User: A proline sits amid the helical patch that this nanobody faces on its target, a DUF4286 family protein from Hyphomicrobiales.

Target: MEKKAYKFVVLTNAVEGRDGEFNDWYSGTHVPDVLAVPGIVKAERFELANVQRSTLPLPYRYLAIYEIETDDLKSVSDEIGKRAGTDAMVLSSAMAQEKLAAIFKPL

Starting nanobody: EVQLVESGGGQVETGGSLRLSCQASGSIDGIKAFAWFRQRPGKEREFVATILARNDKTTYGSSVKGRFTISRDNAKSTVYLQMNSLKPEDTAVYYCYANRGKDQSWGQGTQVTVSS

The predicted pose of the binder on its target:
């Protein structure tokens, strides 16, 4: 079976006034827990830059990009869903509920 | 419960190197990952590096990538941060962090000062 490389992109906000708590949890706890999922091989985090091509308010301040290498994408996706909210992948109340997550395949 | 004690901080000139150590003790068998964070004067605490306990995968903050290396010595229950090519903007209190799932532990921090 041939493994393929995917990007898992997650856009989030912190609950107002709780960015410090959110970032401590996300970088110190969440990223390691996601990297523990078999098939996830890399993680990077970003914050919305001060320079943008849009003058409209942008809906998300934080970005996480994970790289997935797998021959069974559904299995990786299902494992994330299975772990989220459990002791294997504790979630923080400092993360705002509205978020956007998507997996992109190579062209 | 996990106790974390940092050491190795101090003053160094620009371009120099320091190695920070973090000794873990207590209920260490459940640790999933170690990390280093830092807090620069007047700034929020920021992520520096993490290492997973299971497979030693590492992730670095963009401002330190290529200059800092996180590592561990499992036999000594110690996590290291090797800091090379230090810059004045690396001046900060550096904190060791351990993630055990539902609980997390922070060290008290160690001061690193990089002079011009």
């Amino acid at each position: 079976m041939e493994k393929k490389a995917y990007k898992f992109v997650v856009l989030t906000n912190a609950v107002e006034g709780r960015d410090g708590e959110f970032n401590d949890w996300y970088s110190g706890t969440h990223v390691p827990d996601v990297l523990a999922v078999p098939g996830i091989v890399k993680a990077e985090r970003f914050e919305l830059a001060n320079v943008q091509r849009s003058t409209l308010p942008l809906p998300y301040r934080y970005l996480a990009i994970y790289e997935i290498e797998t021959d069974d994408l559904k299995s990786v996706s299902d494992e994330i869903g299975k772990r989220a909210g459990t002791d294997a992948m504790v979630l923080s109340s400092a993360m705002a509920q509205e978020k956007l997550a998507a997996i992109f395949k190579p062209l | 419960e996990v106790q974390l004690v940092e050491s190795g901080g101090g003053q160094v000139e620009t371009g120099g190197s320091l190695r920070l150590s973090c000794q873990a003790s207590g209920s260490i068998d459940g640790i999933k990952a170690f990390a280093w964070f830092r807090q620069r004067p007047g700034k929020e605490r920021e992520f520096v590096a993490t290492i997973l306990a299971r497979n030693d995968k590492t992730t670095y903050g963009s401002s330190v990538k290529g200059r800092f290396t996180i590592s561990r010595d499992n036999a000594k229950s110690t996590v290291y941060l090797q800091m090379n090519s230090l810059k004045p903007e690396d001046t900060a209190v550096y904190y060791c962090y351990a993630n055990r799932g539902k609980d997390q532990s922070w060290g008290q921090g160690t001061q690193v000062t990089v002079s011009s």

How should I read the edits?

Model: Each is compared with the template, the best design so far. Structures and outcomes alike are computed, with no lab measurement behind them. Numbering is sequential along each chain, not an antibody scheme. The proline is target P32, covered by binder A33 and L52.

User: Does N99->Y in CDR3 compromise recognition of the target?

Model: Yes, predicted recognition is severely compromised. N99 rests against target T29, and a tyrosine ring may be too bulky there. The variant has no reliable placement.

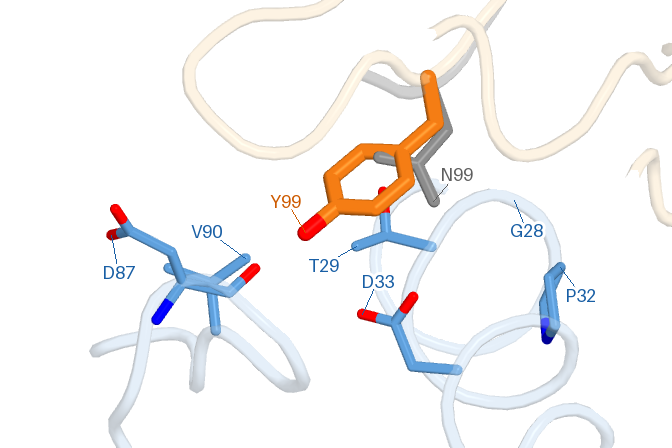
N99->Y overlaid on the template's pose near target G28, T29 and P32, with the old side chain gray, the new one orange and target residues blue. Dashes in these pictures mark polar contacts in a single prediction; some don't hold up in repeat predictions, and the text doesn't count them.

User: Will L52->F in CDR2 let the binder engage more strongly?

Model: No, far less strongly in the model. L52 fits against target P32, L35 and A36. Phenylalanine is also hydrophobic, but the docking becomes uncertain, suggesting that size or shape matters too.

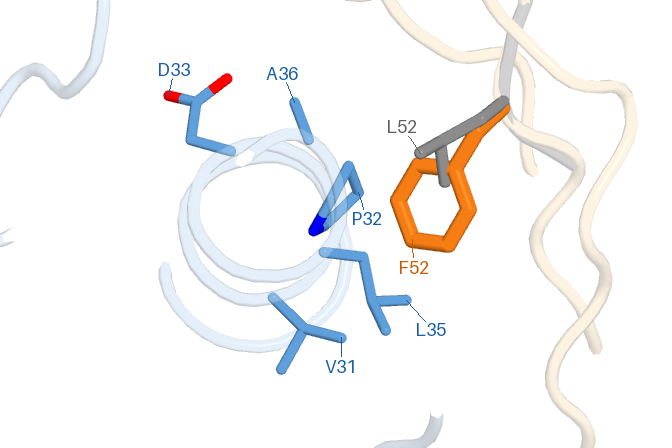
L52->F overlaid on the template's pose beside target P32, L35 and A36.

User: Assess whether Y97->Q in CDR3 damages binding.

Model: It does; predicted binding suffers badly. Y97 lies over target G28 and hydrogen-bonds to target T29. Glycine leaves room for a ring against the helix, a fit glutamine probably cannot reproduce. No dependable pose emerges.

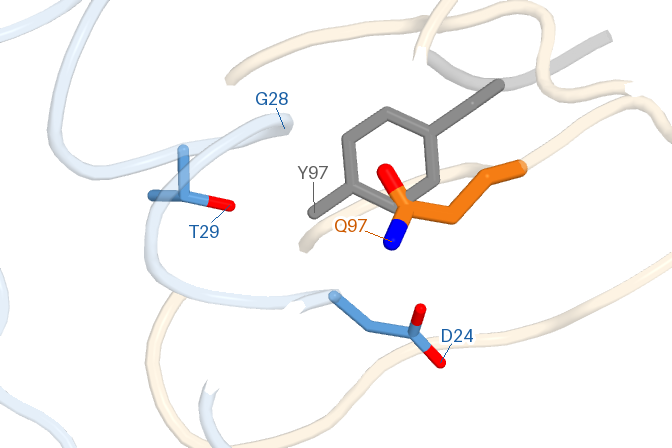
Y97->Q near target D24, G28 and T29.

User: Does N99->T + G101->Q + Q104->M compromise recognition?

Model: Yes, heavily, by prediction. Beyond N99's contact with target T29, these CDR3 positions contribute little: G101 grazes target D87 and V90, and Q104 grazes T29. The complex is unresolved, and no single edit can be blamed.

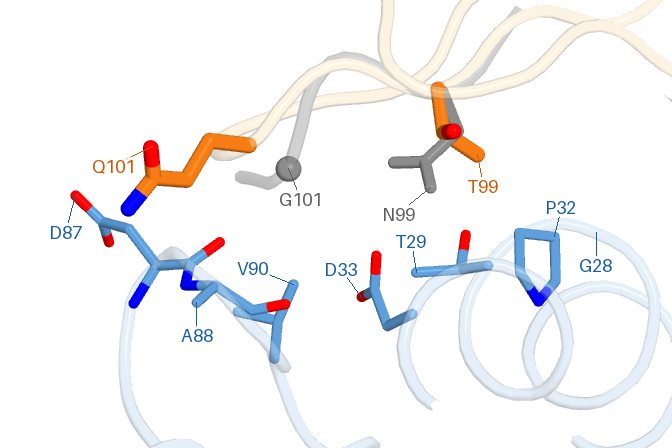
N99->T + G101->Q overlaid on the template's pose near target T29, D87 and V90.

User: Will L52->R + Y97->W + G101->S strengthen engagement?

Model: No, it is predicted to be weaker, with no settled pose. Arginine brings charge to the nonpolar patch at target P32 and L35, and tryptophan lacks the hydroxyl for target T29. Either could hurt, but neither is isolated.

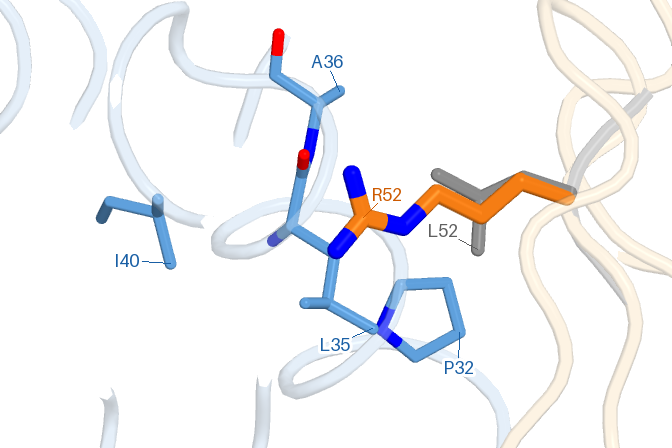
L52->R overlaid on the template's pose near target P32, L35 and A36.

User: Assess whether K102->Q in CDR3 damages binding.

Model: It does; modelled binding falls sharply. K102 leans on target D87 and forms a salt bridge with it. Neutral glutamine cannot pair charges, which may be why the placement becomes unreliable.

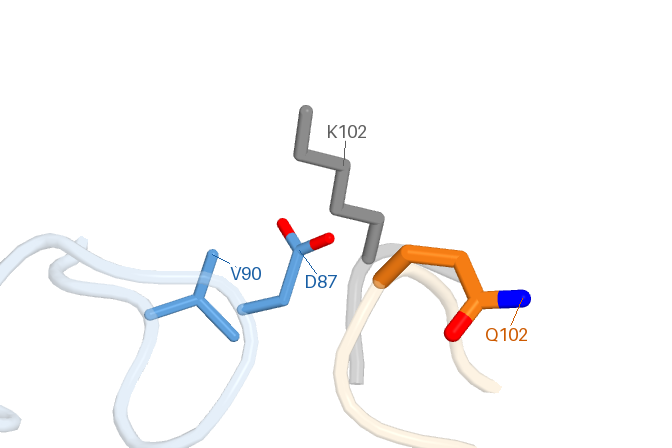
K102->Q overlaid on the template's pose near target D87 and V90.

User: Does Y97->E compromise recognition?

Model: Yes, predicted recognition is much poorer, and the docking is uncertain. As with glutamine, the ring over target G28 is gone, and a negative charge near target D24 may add to the cost.

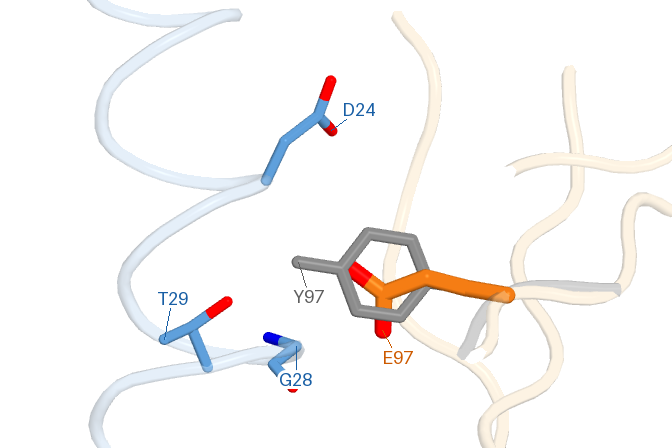
Y97->E overlaid on the template's pose near target D24, G28 and T29.

User: Will K32->N + K57->Y + Y97->N give stronger engagement?

Model: No, far weaker is the prediction. In CDR1, K32 forms a salt bridge with target D33 and hydrogen-bonds to the target backbone at D87 and A88. In CDR2, K57 bonds to the backbone of target I40. The variant has no trustworthy pose. Losing Y97's ring could be enough, but the effects cannot be separated.

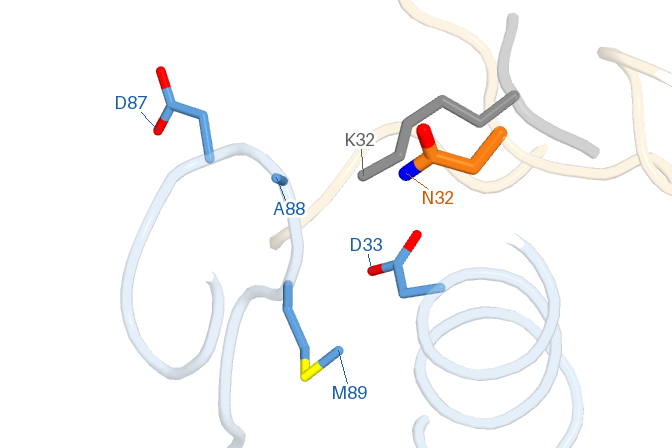
K32->N overlaid on the template's pose near target D33, D87 and A88.

User: Assess whether G101->S alone damages binding.

Model: It doesn't; predicted binding is stable. Serine touches target D87 and hydrogen-bonds to its backbone, while K32 loses its bond to target A88. The changes may cancel. The starting design remains the template.

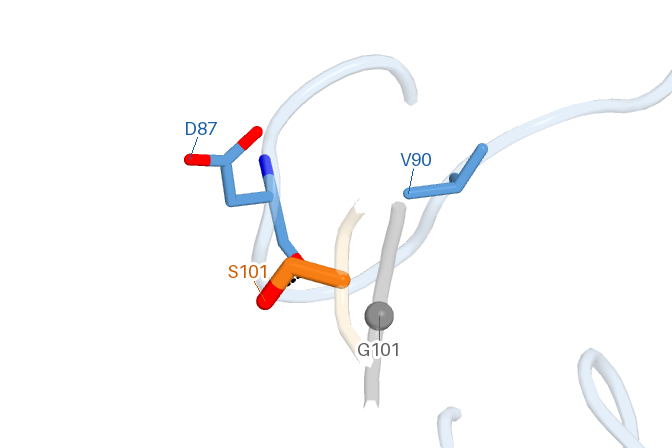
G101->S near target D87 and V90.

User: Does K57->Y alone compromise recognition?

Model: No, predicted recognition improves greatly. Lysine's bond to target I40 gives way to a tyrosine that lies against target L35 and bonds to the backbone of target V41. Binder R54 also meets target A36. The added nonpolar contact plausibly helps, and this becomes the template.

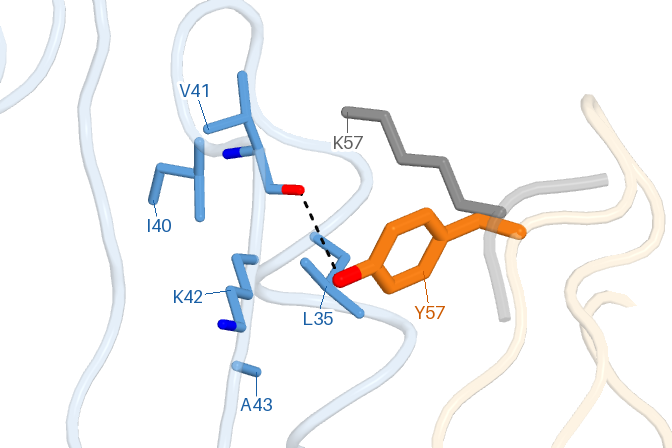
K57->Y near target L35, I40 and V41.

User: Will K32->R let it engage more strongly?

Model: Yes, more strongly in the model. Arginine keeps the salt bridge to target D33 and the backbone bond to target D87, and adds one to target A88 that lysine lacks in this template. Its broad, charged tip probably suits these clustered oxygens. The edit joins the template.

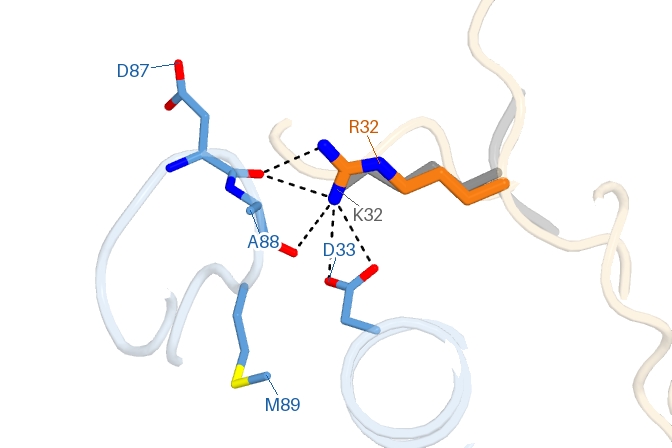
K32->R near target D33, D87 and A88.

User: Assess whether Q104->E damages binding.

Model: It doesn't; computed binding holds steady. Either side chain only brushes target T29. R32 loses its bond to target A88, so that bond seems dispensable. The template is unchanged.

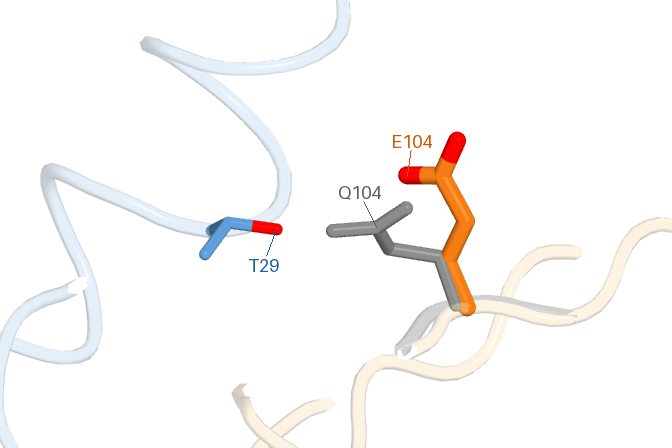
Q104->E near target T29.

User: Does R100->S in CDR3 compromise recognition?

Model: No, predicted recognition is unaffected. Neither residue makes lasting contact with the target, which likely explains the tolerance. The template keeps R100.

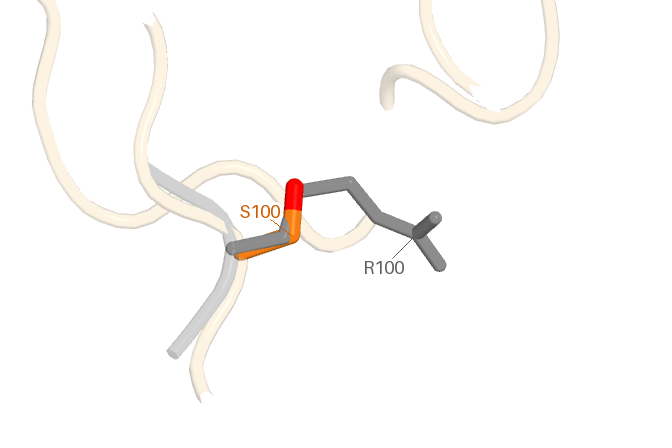
R100->S, with no target residue close enough to draw.

User: Will L52->V + Y57->K + Q104->E strengthen engagement?

Model: Yes, it is predicted to be stronger. The smaller valine still covers target P32 and L35. Tyrosine's contacts, now with target L35, K42 and A43, give way to a lysine that touches L35 and bonds to the backbone of target I40. E104 has no persistent contact.

Elsewhere, binder N55 gains a bond to the backbone of target L35, and binder K65 a salt bridge with target E44, while R54 and R32 lose backbone bonds to target L35 and A88. CDR2 may be settling differently, so the best residue at 57 could depend on its neighbors. No edit earns the credit alone, and all three enter the template.

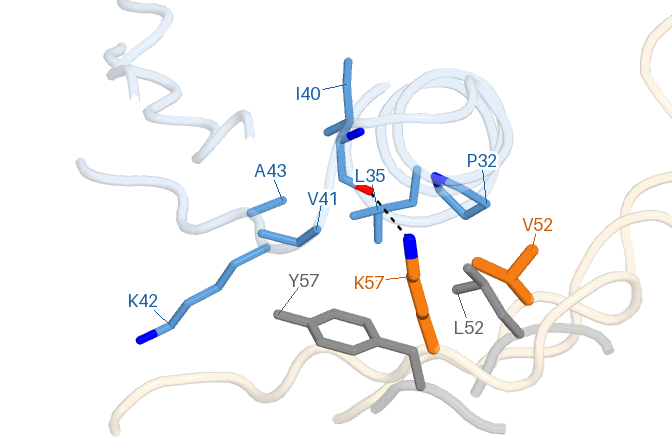
Y57->K + L52->V near target P32, L35 and I40.

User: Assess whether R32->L damages binding.

Model: It does; predicted binding suffers greatly. Leucine can neither pair with target D33 nor donate a side-chain bond to the backbone of target D87. That probably explains why no reliable pose remains.

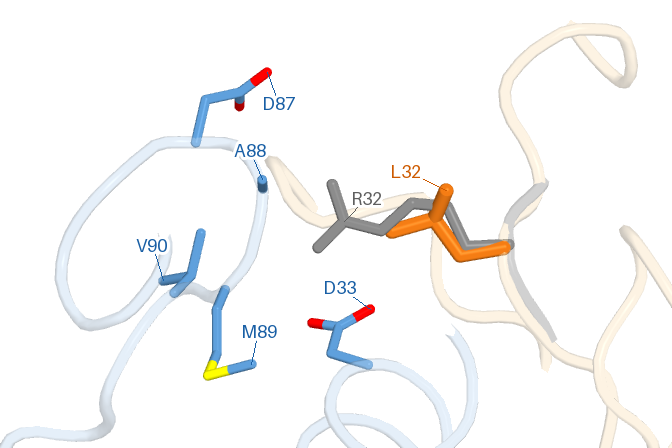
R32->L overlaid on the template's pose near target D33, D87 and A88.

User: Does N55->R in CDR2 compromise recognition?

Model: Yes, severely in the model. N55 hydrogen-bonds to the backbone of target L35, whereas arginine finds no steady partner. It may be too long for that close approach.

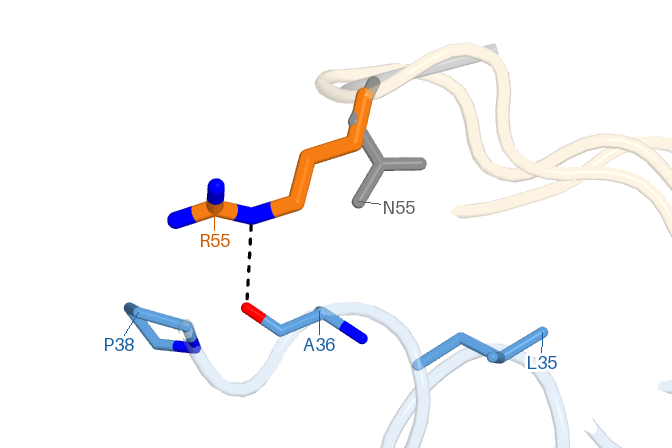
N55->R near target L35, A36 and P38.

User: Will K57->Q let it engage more strongly?

Model: No, less strongly, by prediction. Glutamine keeps the contact with target L35 and the bond to target I40, and even reaches target V41. The contacts don't explain the decline.

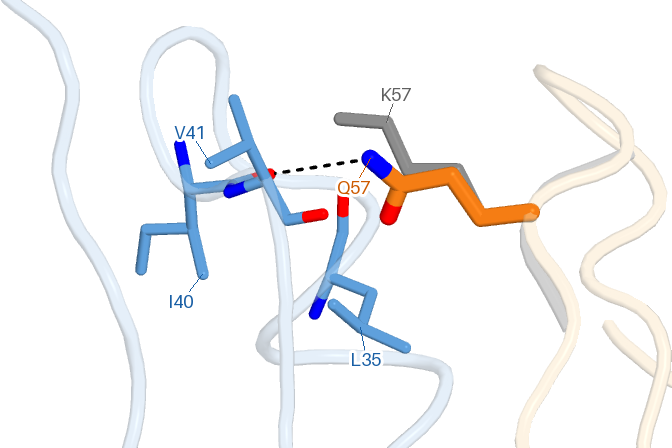
K57->Q near target L35, I40 and V41.

User: Assess whether T59->N + Y97->W + N99->Q damages binding.

Model: It does; predicted binding is much worse. In CDR2, N59 rests on target V31, which threonine only skims. W97 covers target G28 and T29 but loses tyrosine's hydrogen bond. Q99 bonds to T29, giving up the bond N99 makes to the G28 backbone in this template. Binder T50, V52 and K57 gain contacts, while framework W106 leaves target D24. The extra packing may not repay the lost interactions, though no edit is isolated.

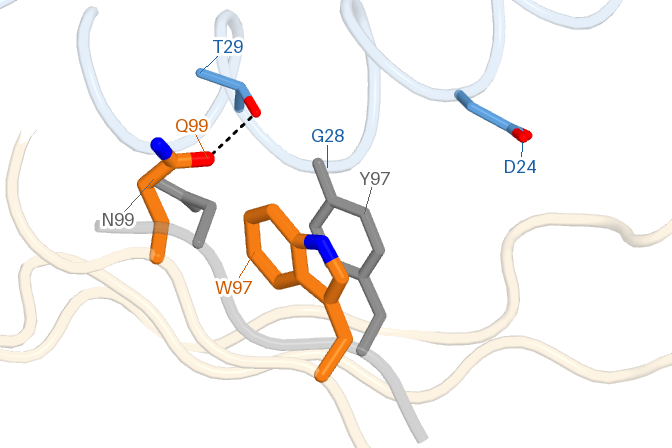
Y97->W + N99->Q near target D24, G28 and T29.

User: Which design is best overall, and what does this target want?

Model: The best carries K32->R + L52->V + Q104->E, with lysine back at 57. Its predicted binding is far better than the start's, and its interface is modelled with confidence.

Final nanobody: EVQLVESGGGQVETGGSLRLSCQASGSIDGIRAFAWFRQRPGKEREFVATIVARNDKTTYGSSVKGRFTISRDNAKSTVYLQMNSLKPEDTAVYYCYANRGKDESWGQGTQVTVSS

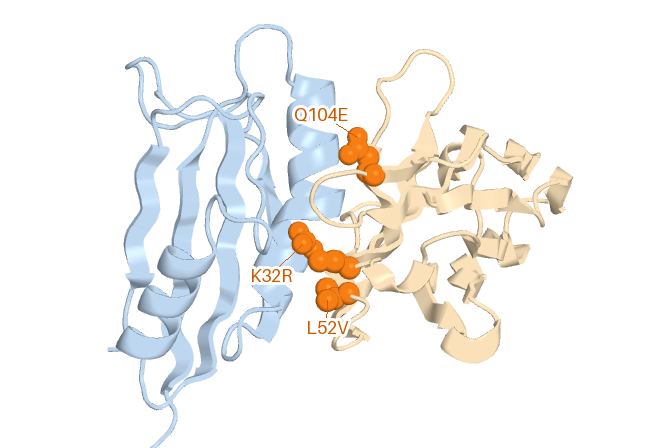
The final complex, with the target pale blue, the binder pale orange and side chains that differ from the start as orange spheres.

The predictions favor a positive hydrogen-bond donor at binder position 32, preferably arginine, facing target D33 and the D87 backbone. Along the target helix, they favor Y97 and the small, polar N99 against G28 and T29, and a compact aliphatic residue at 52 over P32 and L35. In CDR2, N55 suits the backbone of target L35, while 57 takes a tyrosine or lysine that reaches both L35 and the backbone nearby.

Binder F37, R45, F47 and W106, never edited, meet target D24, S27 and G28, with R45 supplying a salt bridge. K102 is worth keeping, although its early bridge to target D87 is not among the final contacts. Positions 100, 101 and 104 tolerate the single edits tried.

The predictions argue against bulk at 52, 55 or 99, losing the tyrosine at 97, removing the charge at 32 or 102, and glutamine at 57.